An antibody Fv against elongation factor 1-beta, swap by swap

The surface this antibody covers on elongation factor 1-beta from Thermoprotei is a stretch of beta strands and their neighboring loops. It mixes hydrophobic side chains, exposed backbone and charged groups, including several loop glutamates. All structures and binding outcomes here are computed predictions, with no laboratory measurement behind them.

Target sequence: MAKVLVSMKINPADENVDLDKLVQKIKEKLPKEYEVVKHEKTYVAFGLYALRLYVVMPEEFEGGTEQIEKFLTDMPEIASIDIDYVSRTEAFG

Starting Fv: VH: QVQLVQSGAEVKKPGSSVKVSCKASGGSSDVHDDHWVRQAPGQGLEYLGYILPVFDETNYNEKFKGRVTITADKSTSTAYMELSSLRSEDTAVYYCARDRNDPGSGSLYYWGQGTMVTVSS VL: DVVMTQSPLSLPVTLGQPASISCRSSQSLLGSKGNNYLYWFQQRPGQSPRRLIYKASNRDSGVPDRFSGSGSGTDFTLKISRVEAEDVGVYYCMQDFELPYTFGQGTKLEIK

Residues are numbered sequentially along each chain, not by an antibody scheme. At the start, the heavy chain covers target L5, Y54 and the run from Y85 to F92, while the light chain meets target E59, E60, R88 and E90. Each design is built on and compared with the reference, the best design so far.

1. What does heavy D99N do in CDR-H3? Result: a predicted gain, and this design becomes the reference. The aspartate only grazes target R88, whereas the asparagine hydrogen bonds to its backbone. An amide can donate a hydrogen bond that a carboxylate cannot, which may explain the benefit. Nearby, heavy S107 gains a hydrogen bond to target R88, and the heavy R100 backbone gains one to target S87.

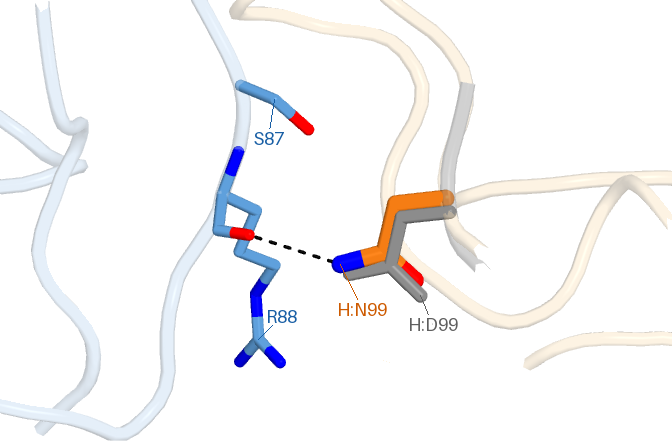
Heavy D99N beside target S87 and R88, with the old side chain gray, the new one orange and target residues blue. Throughout, dashed lines are the polar contacts of just the one model drawn; a bond that most other predictions lack is treated as absent in the text.

2. How does heavy G104K fare in the same loop? Result: the swap is computed to be favorable and is carried forward. Neither residue holds a steady contact with the target. Elsewhere, heavy H32 settles against target S87, while backbone hydrogen bonds from heavy V54 and R100 disappear. These contacts do not explain the gain, though replacing a flexible glycine might restrain the loop.

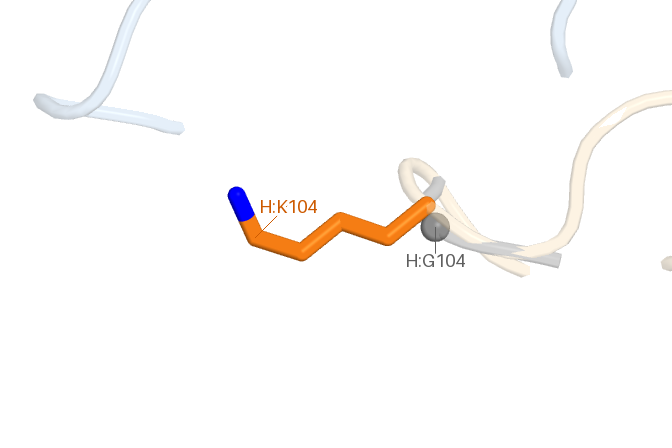
Heavy G104K, with no target residue near enough to be drawn.

3. What about a charge reversal in CDR-H2, heavy E57K? Result: essentially no predicted change, so the reference stays. The glutamate rests on target A91, and the lysine reaches F92 as well. Heavy Y50 and L52 also gain contact with A91, but heavy V31 leaves target L5. This nonpolar end of the target seems to accept either charge.

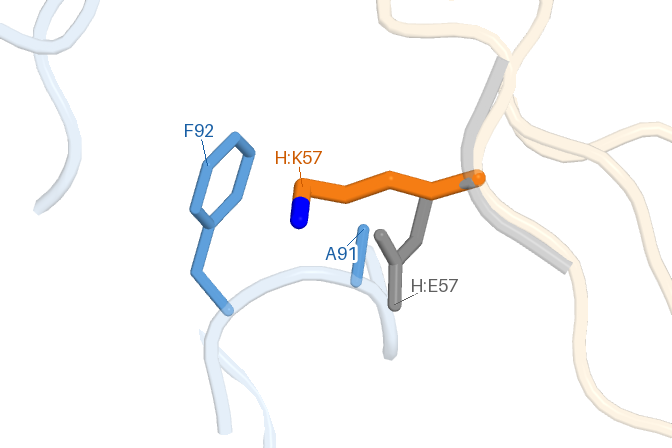
Heavy E57K next to target A91 and F92.

4. Does a larger side chain matter in heavy V54L? Result: the design is computed to be neutral and is not kept. Valine and leucine both lie against target K38 and Y54. The extra carbon finds no new partner for this CDR-H2 position, suggesting that either aliphatic residue serves.

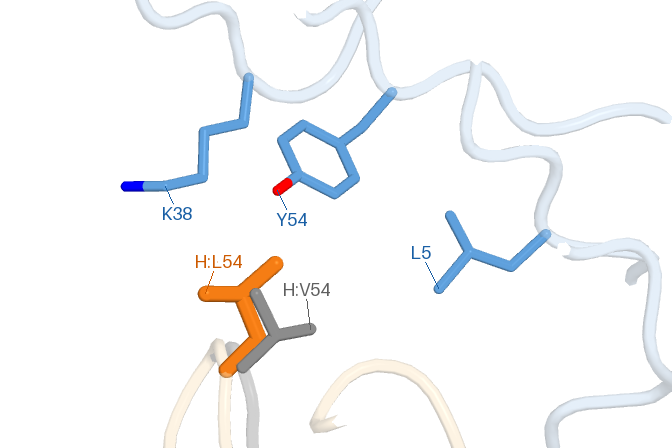
Heavy V54L with target L5, K38 and Y54.

5. What happens with heavy D34I + E57K? Result: the pair brings a predicted gain, and both swaps enter the reference. Heavy K57 again spans target A91 and F92, and heavy H32 gains a hydrogen bond to target S87. Heavy position 34, in CDR-H1, has no stable target contact before or after. Since E57K alone is neutral, D34I appears to matter, by itself or together with the lysine. Its effect is presumably indirect, perhaps through better support for the loop.

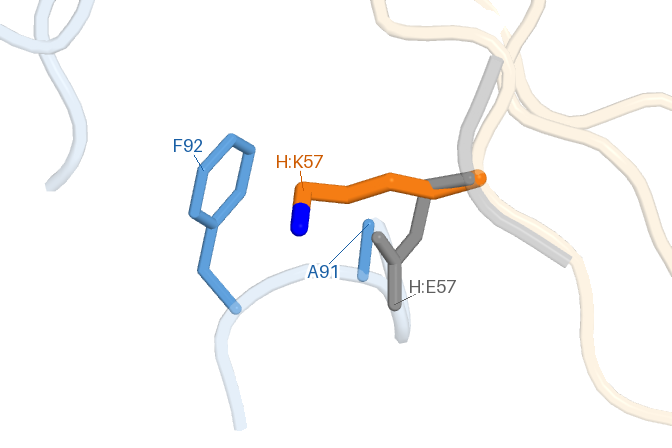
Heavy E57K, one swap of the pair, with target A91 and F92.

6. How does heavy K104R compare? Result: the prediction is about level, and lysine stays. Where lysine has no lasting partner, arginine brushes target E62, G64 and E66. A positive charge near glutamates is chemically reasonable, but such glancing contact seems to add little.

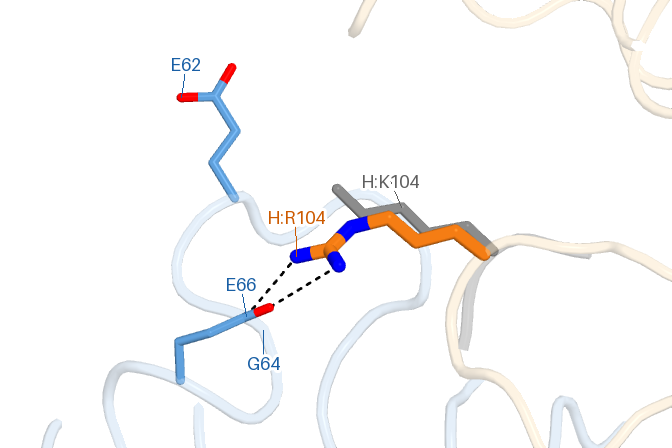
Heavy K104R near target E62, G64 and E66.

7. What follows from heavy S28R + light D96G? Result: neither a predicted gain nor a loss, and the reference holds. In CDR-H1, the serine only skims target Y85. The arginine leans on it and hydrogen bonds to target Y54, but also approaches the like charge of target R52. In CDR-L3, the glycine keeps a backbone hydrogen bond to target R88 while giving up the aspartate's salt bridge and packing. The swaps may offset each other, or each may matter little.

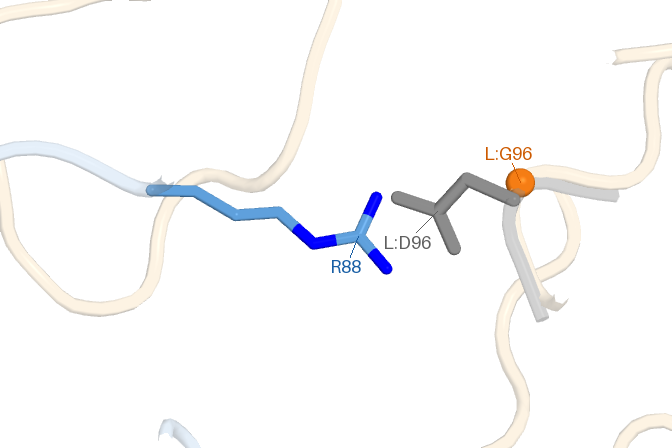
Light D96G beside target R88.

8. What does a different ring do in heavy H32Y? Result: it is computed to be neutral, so histidine remains. A hydrogen bond to target S87 gives way to packing against Y85 and S87, while neighboring heavy V31 loses target L5 and Y54. This looks like an even trade within CDR-H1.

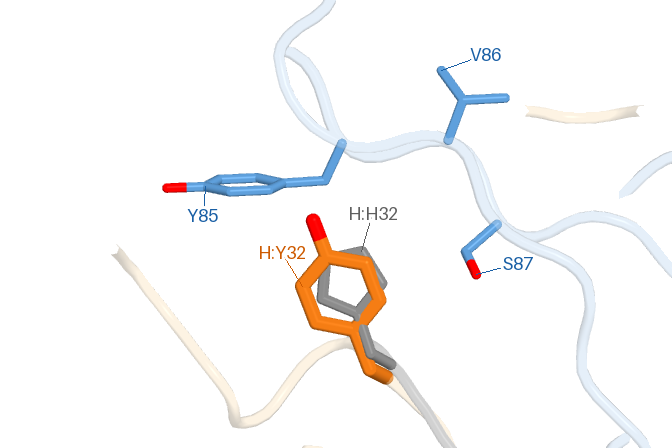
Heavy H32Y with target Y85, V86 and S87.

9. How does CDR-H3 respond to heavy P103Y? Result: predicted binding hardly moves, and the swap is set aside. Proline sits against target V4 and V86. Tyrosine keeps both and extends to target M57, G64 and T65. The wider footprint brings no evident benefit, possibly because it costs the rigidity of proline.

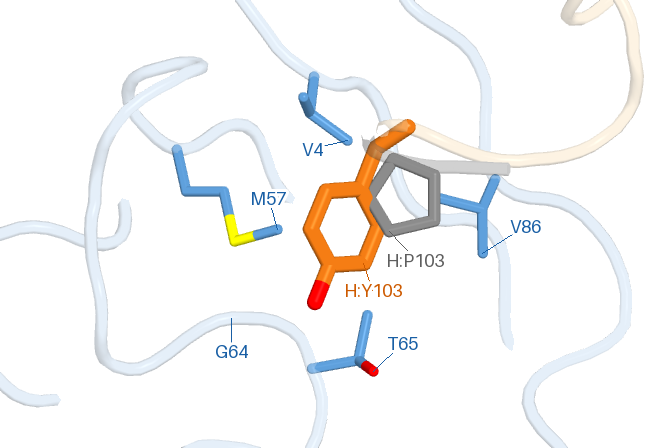
Heavy P103Y among target V4, M57, G64, T65 and V86.

10. What comes of heavy K57E + light S32G? Result: no appreciable computed change, and neither swap is kept. The restored glutamate touches target A91 but not F92. In CDR-L1, glycine loses the serine's side-chain hydrogen bond to target E60 and retains the backbone one. Together with design 3, this suggests that heavy I34, more than K57, underlies the gain in design 5.

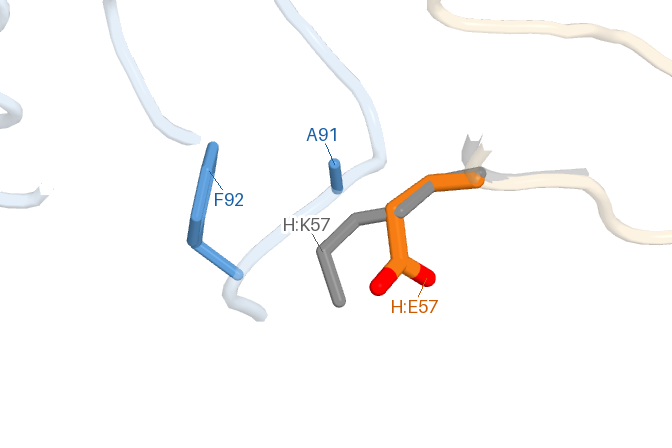
Heavy K57E alongside target A91 and F92.

11. Where does heavy V31P + light N35D land? Result: about even with the reference in the prediction, so nothing changes. Valine contacts target L5, Y54 and Y85, whereas proline keeps only Y85. In CDR-L1, the asparagine's faint contact with target E60 vanishes with aspartate. The lost contacts appear dispensable, at least in this combination.

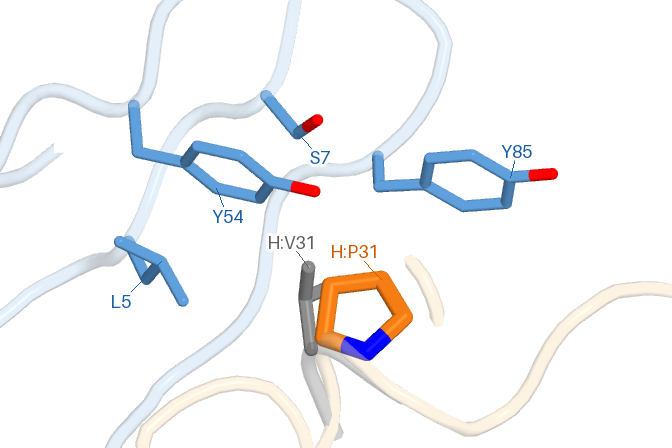
Heavy V31P with target L5, S7, Y54 and Y85.

12. What is the effect of heavy S107Y in CDR-H3? Result: a predicted loss, and serine is retained. Serine simply hydrogen bonds to target R88. Tyrosine lies along target R88, T89 and E90 and hydrogen bonds to the latter two. However, light Y101 loses its hydrogen bond to R88, and light D96 its packing there. The bulky ring may gain its contacts by disturbing those of the light chain.

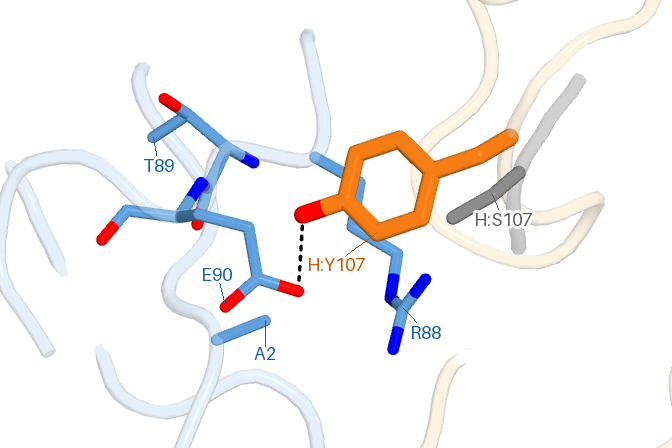
Heavy S107Y with target A2, R88, T89 and E90.

13. How does heavy K57F + light D96E turn out? Result: the pair is computed to be strongly unfavorable and is dropped. Phenylalanine touches target A91 but loses F92. The glutamate, despite its unchanged charge, keeps only the backbone hydrogen bond to target R88. Hydrogen bonds from heavy H32 to target S87 and heavy D33 to target T89 also go. Design 7 tolerates losing the same salt bridge, so wider disruption is the likelier cause, and neither swap can be blamed alone.

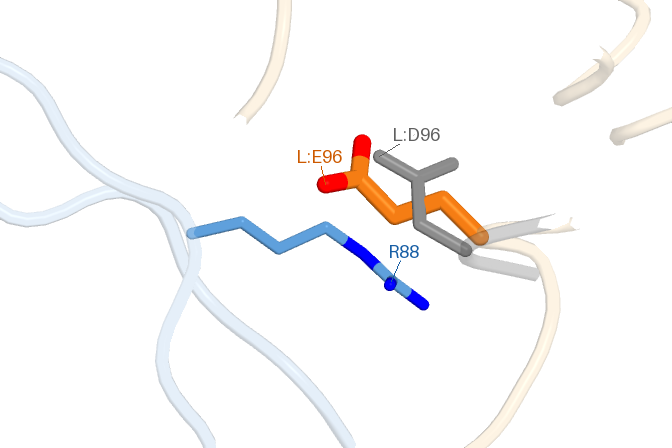
Light D96E near target R88, with the old binder laid onto the new pose.

14. What does heavy L52K do in CDR-H2? Result: a large predicted loss, leaving the reference in place. Leucine nestles against target L5 and A91. Lysine instead hydrogen bonds to target S87 and the R88 backbone, the binder shifts, and heavy V31 loses target L5 and Y54. A charge probably suits this hydrophobic spot poorly, and the new polar contacts do not appear to compensate.

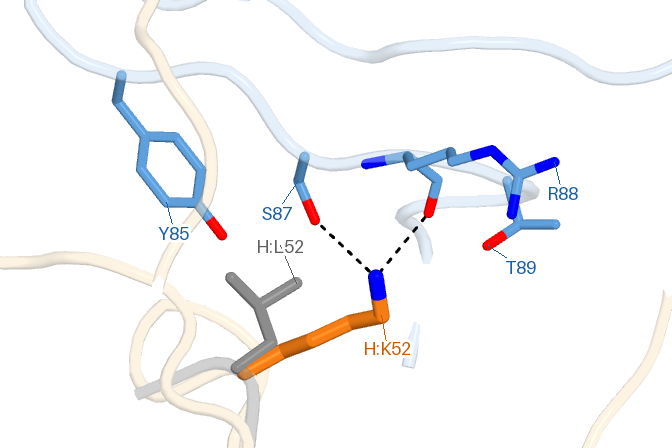
Heavy L52K with target Y85, S87, R88 and T89, the old binder overlaid on the new pose.

15. What about light Y101N in CDR-L3? Result: this swap is computed to be highly unfavorable, and tyrosine stays. Tyrosine hydrogen bonds to target R88 and E90 and rests against E90, while asparagine makes no steady contact. Heavy H32 and D33 also lose their bonds to target S87 and T89, respectively. Asparagine is polar too, but is probably too short to bridge the two charged residues.

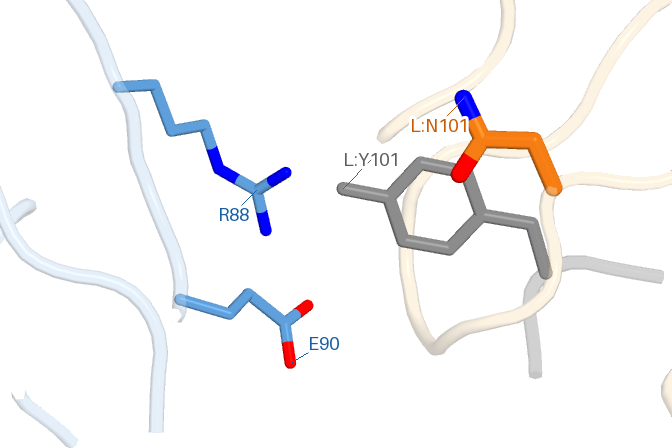
Light Y101N beside target R88 and E90.

The best of the series is design 5, carrying heavy D34I + E57K + D99N + G104K with an unchanged light chain. It shows a large predicted gain over the start, and its interface is modelled with confidence.

Final Fv: VH: QVQLVQSGAEVKKPGSSVKVSCKASGGSSDVHDIHWVRQAPGQGLEYLGYILPVFDKTNYNEKFKGRVTITADKSTSTAYMELSSLRSEDTAVYYCARNRNDPKSGSLYYWGQGTMVTVSS VL: DVVMTQSPLSLPVTLGQPASISCRSSQSLLGSKGNNYLYWFQQRPGQSPRRLIYKASNRDSGVPDRFSGSGSGTDFTLKISRVEAEDVGVYYCMQDFELPYTFGQGTKLEIK

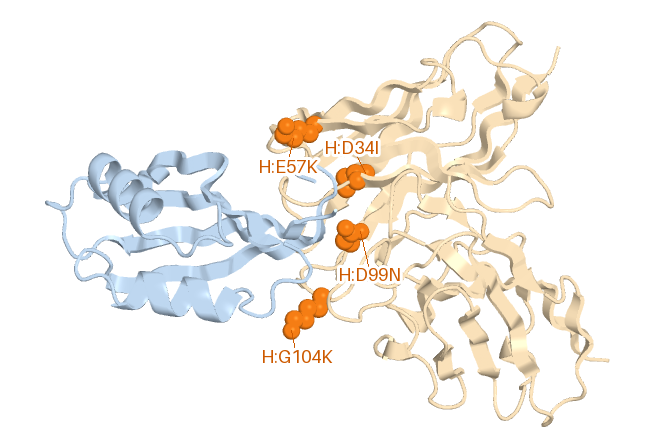
The whole final complex, with the target pale blue, the binder pale orange and side chains that differ from the start as orange spheres.

So what does this target want? The predictions favor hydrogen bonds along the target segment from D84 to A91, flanked by hydrophobic packing. That means asparagine at heavy 99 for the backbone of target R88, a small hydroxyl residue at heavy 107, tyrosine at light 101 to span target R88 and E90, and a nonpolar leucine at heavy 52 over target L5 and A91. Away from direct contact, they favor isoleucine over aspartate at heavy 34, and lysine or arginine over glycine at heavy 104.

Heavy D33, Y50, F55 and N101 also carry the modelled interface, as do light Y37 and K55 at the target's acidic E59 and E60 loop, though no swap tests them. There is latitude at heavy 32, 54 and 103, and heavy 57 takes either charge. The predictions argue against lysine at heavy 52, bulk at heavy 107, a short side chain at light 101 and the combination heavy K57F + light D96E. On this surface, they favor keeping the network around target R88 intact over simply adding contacts.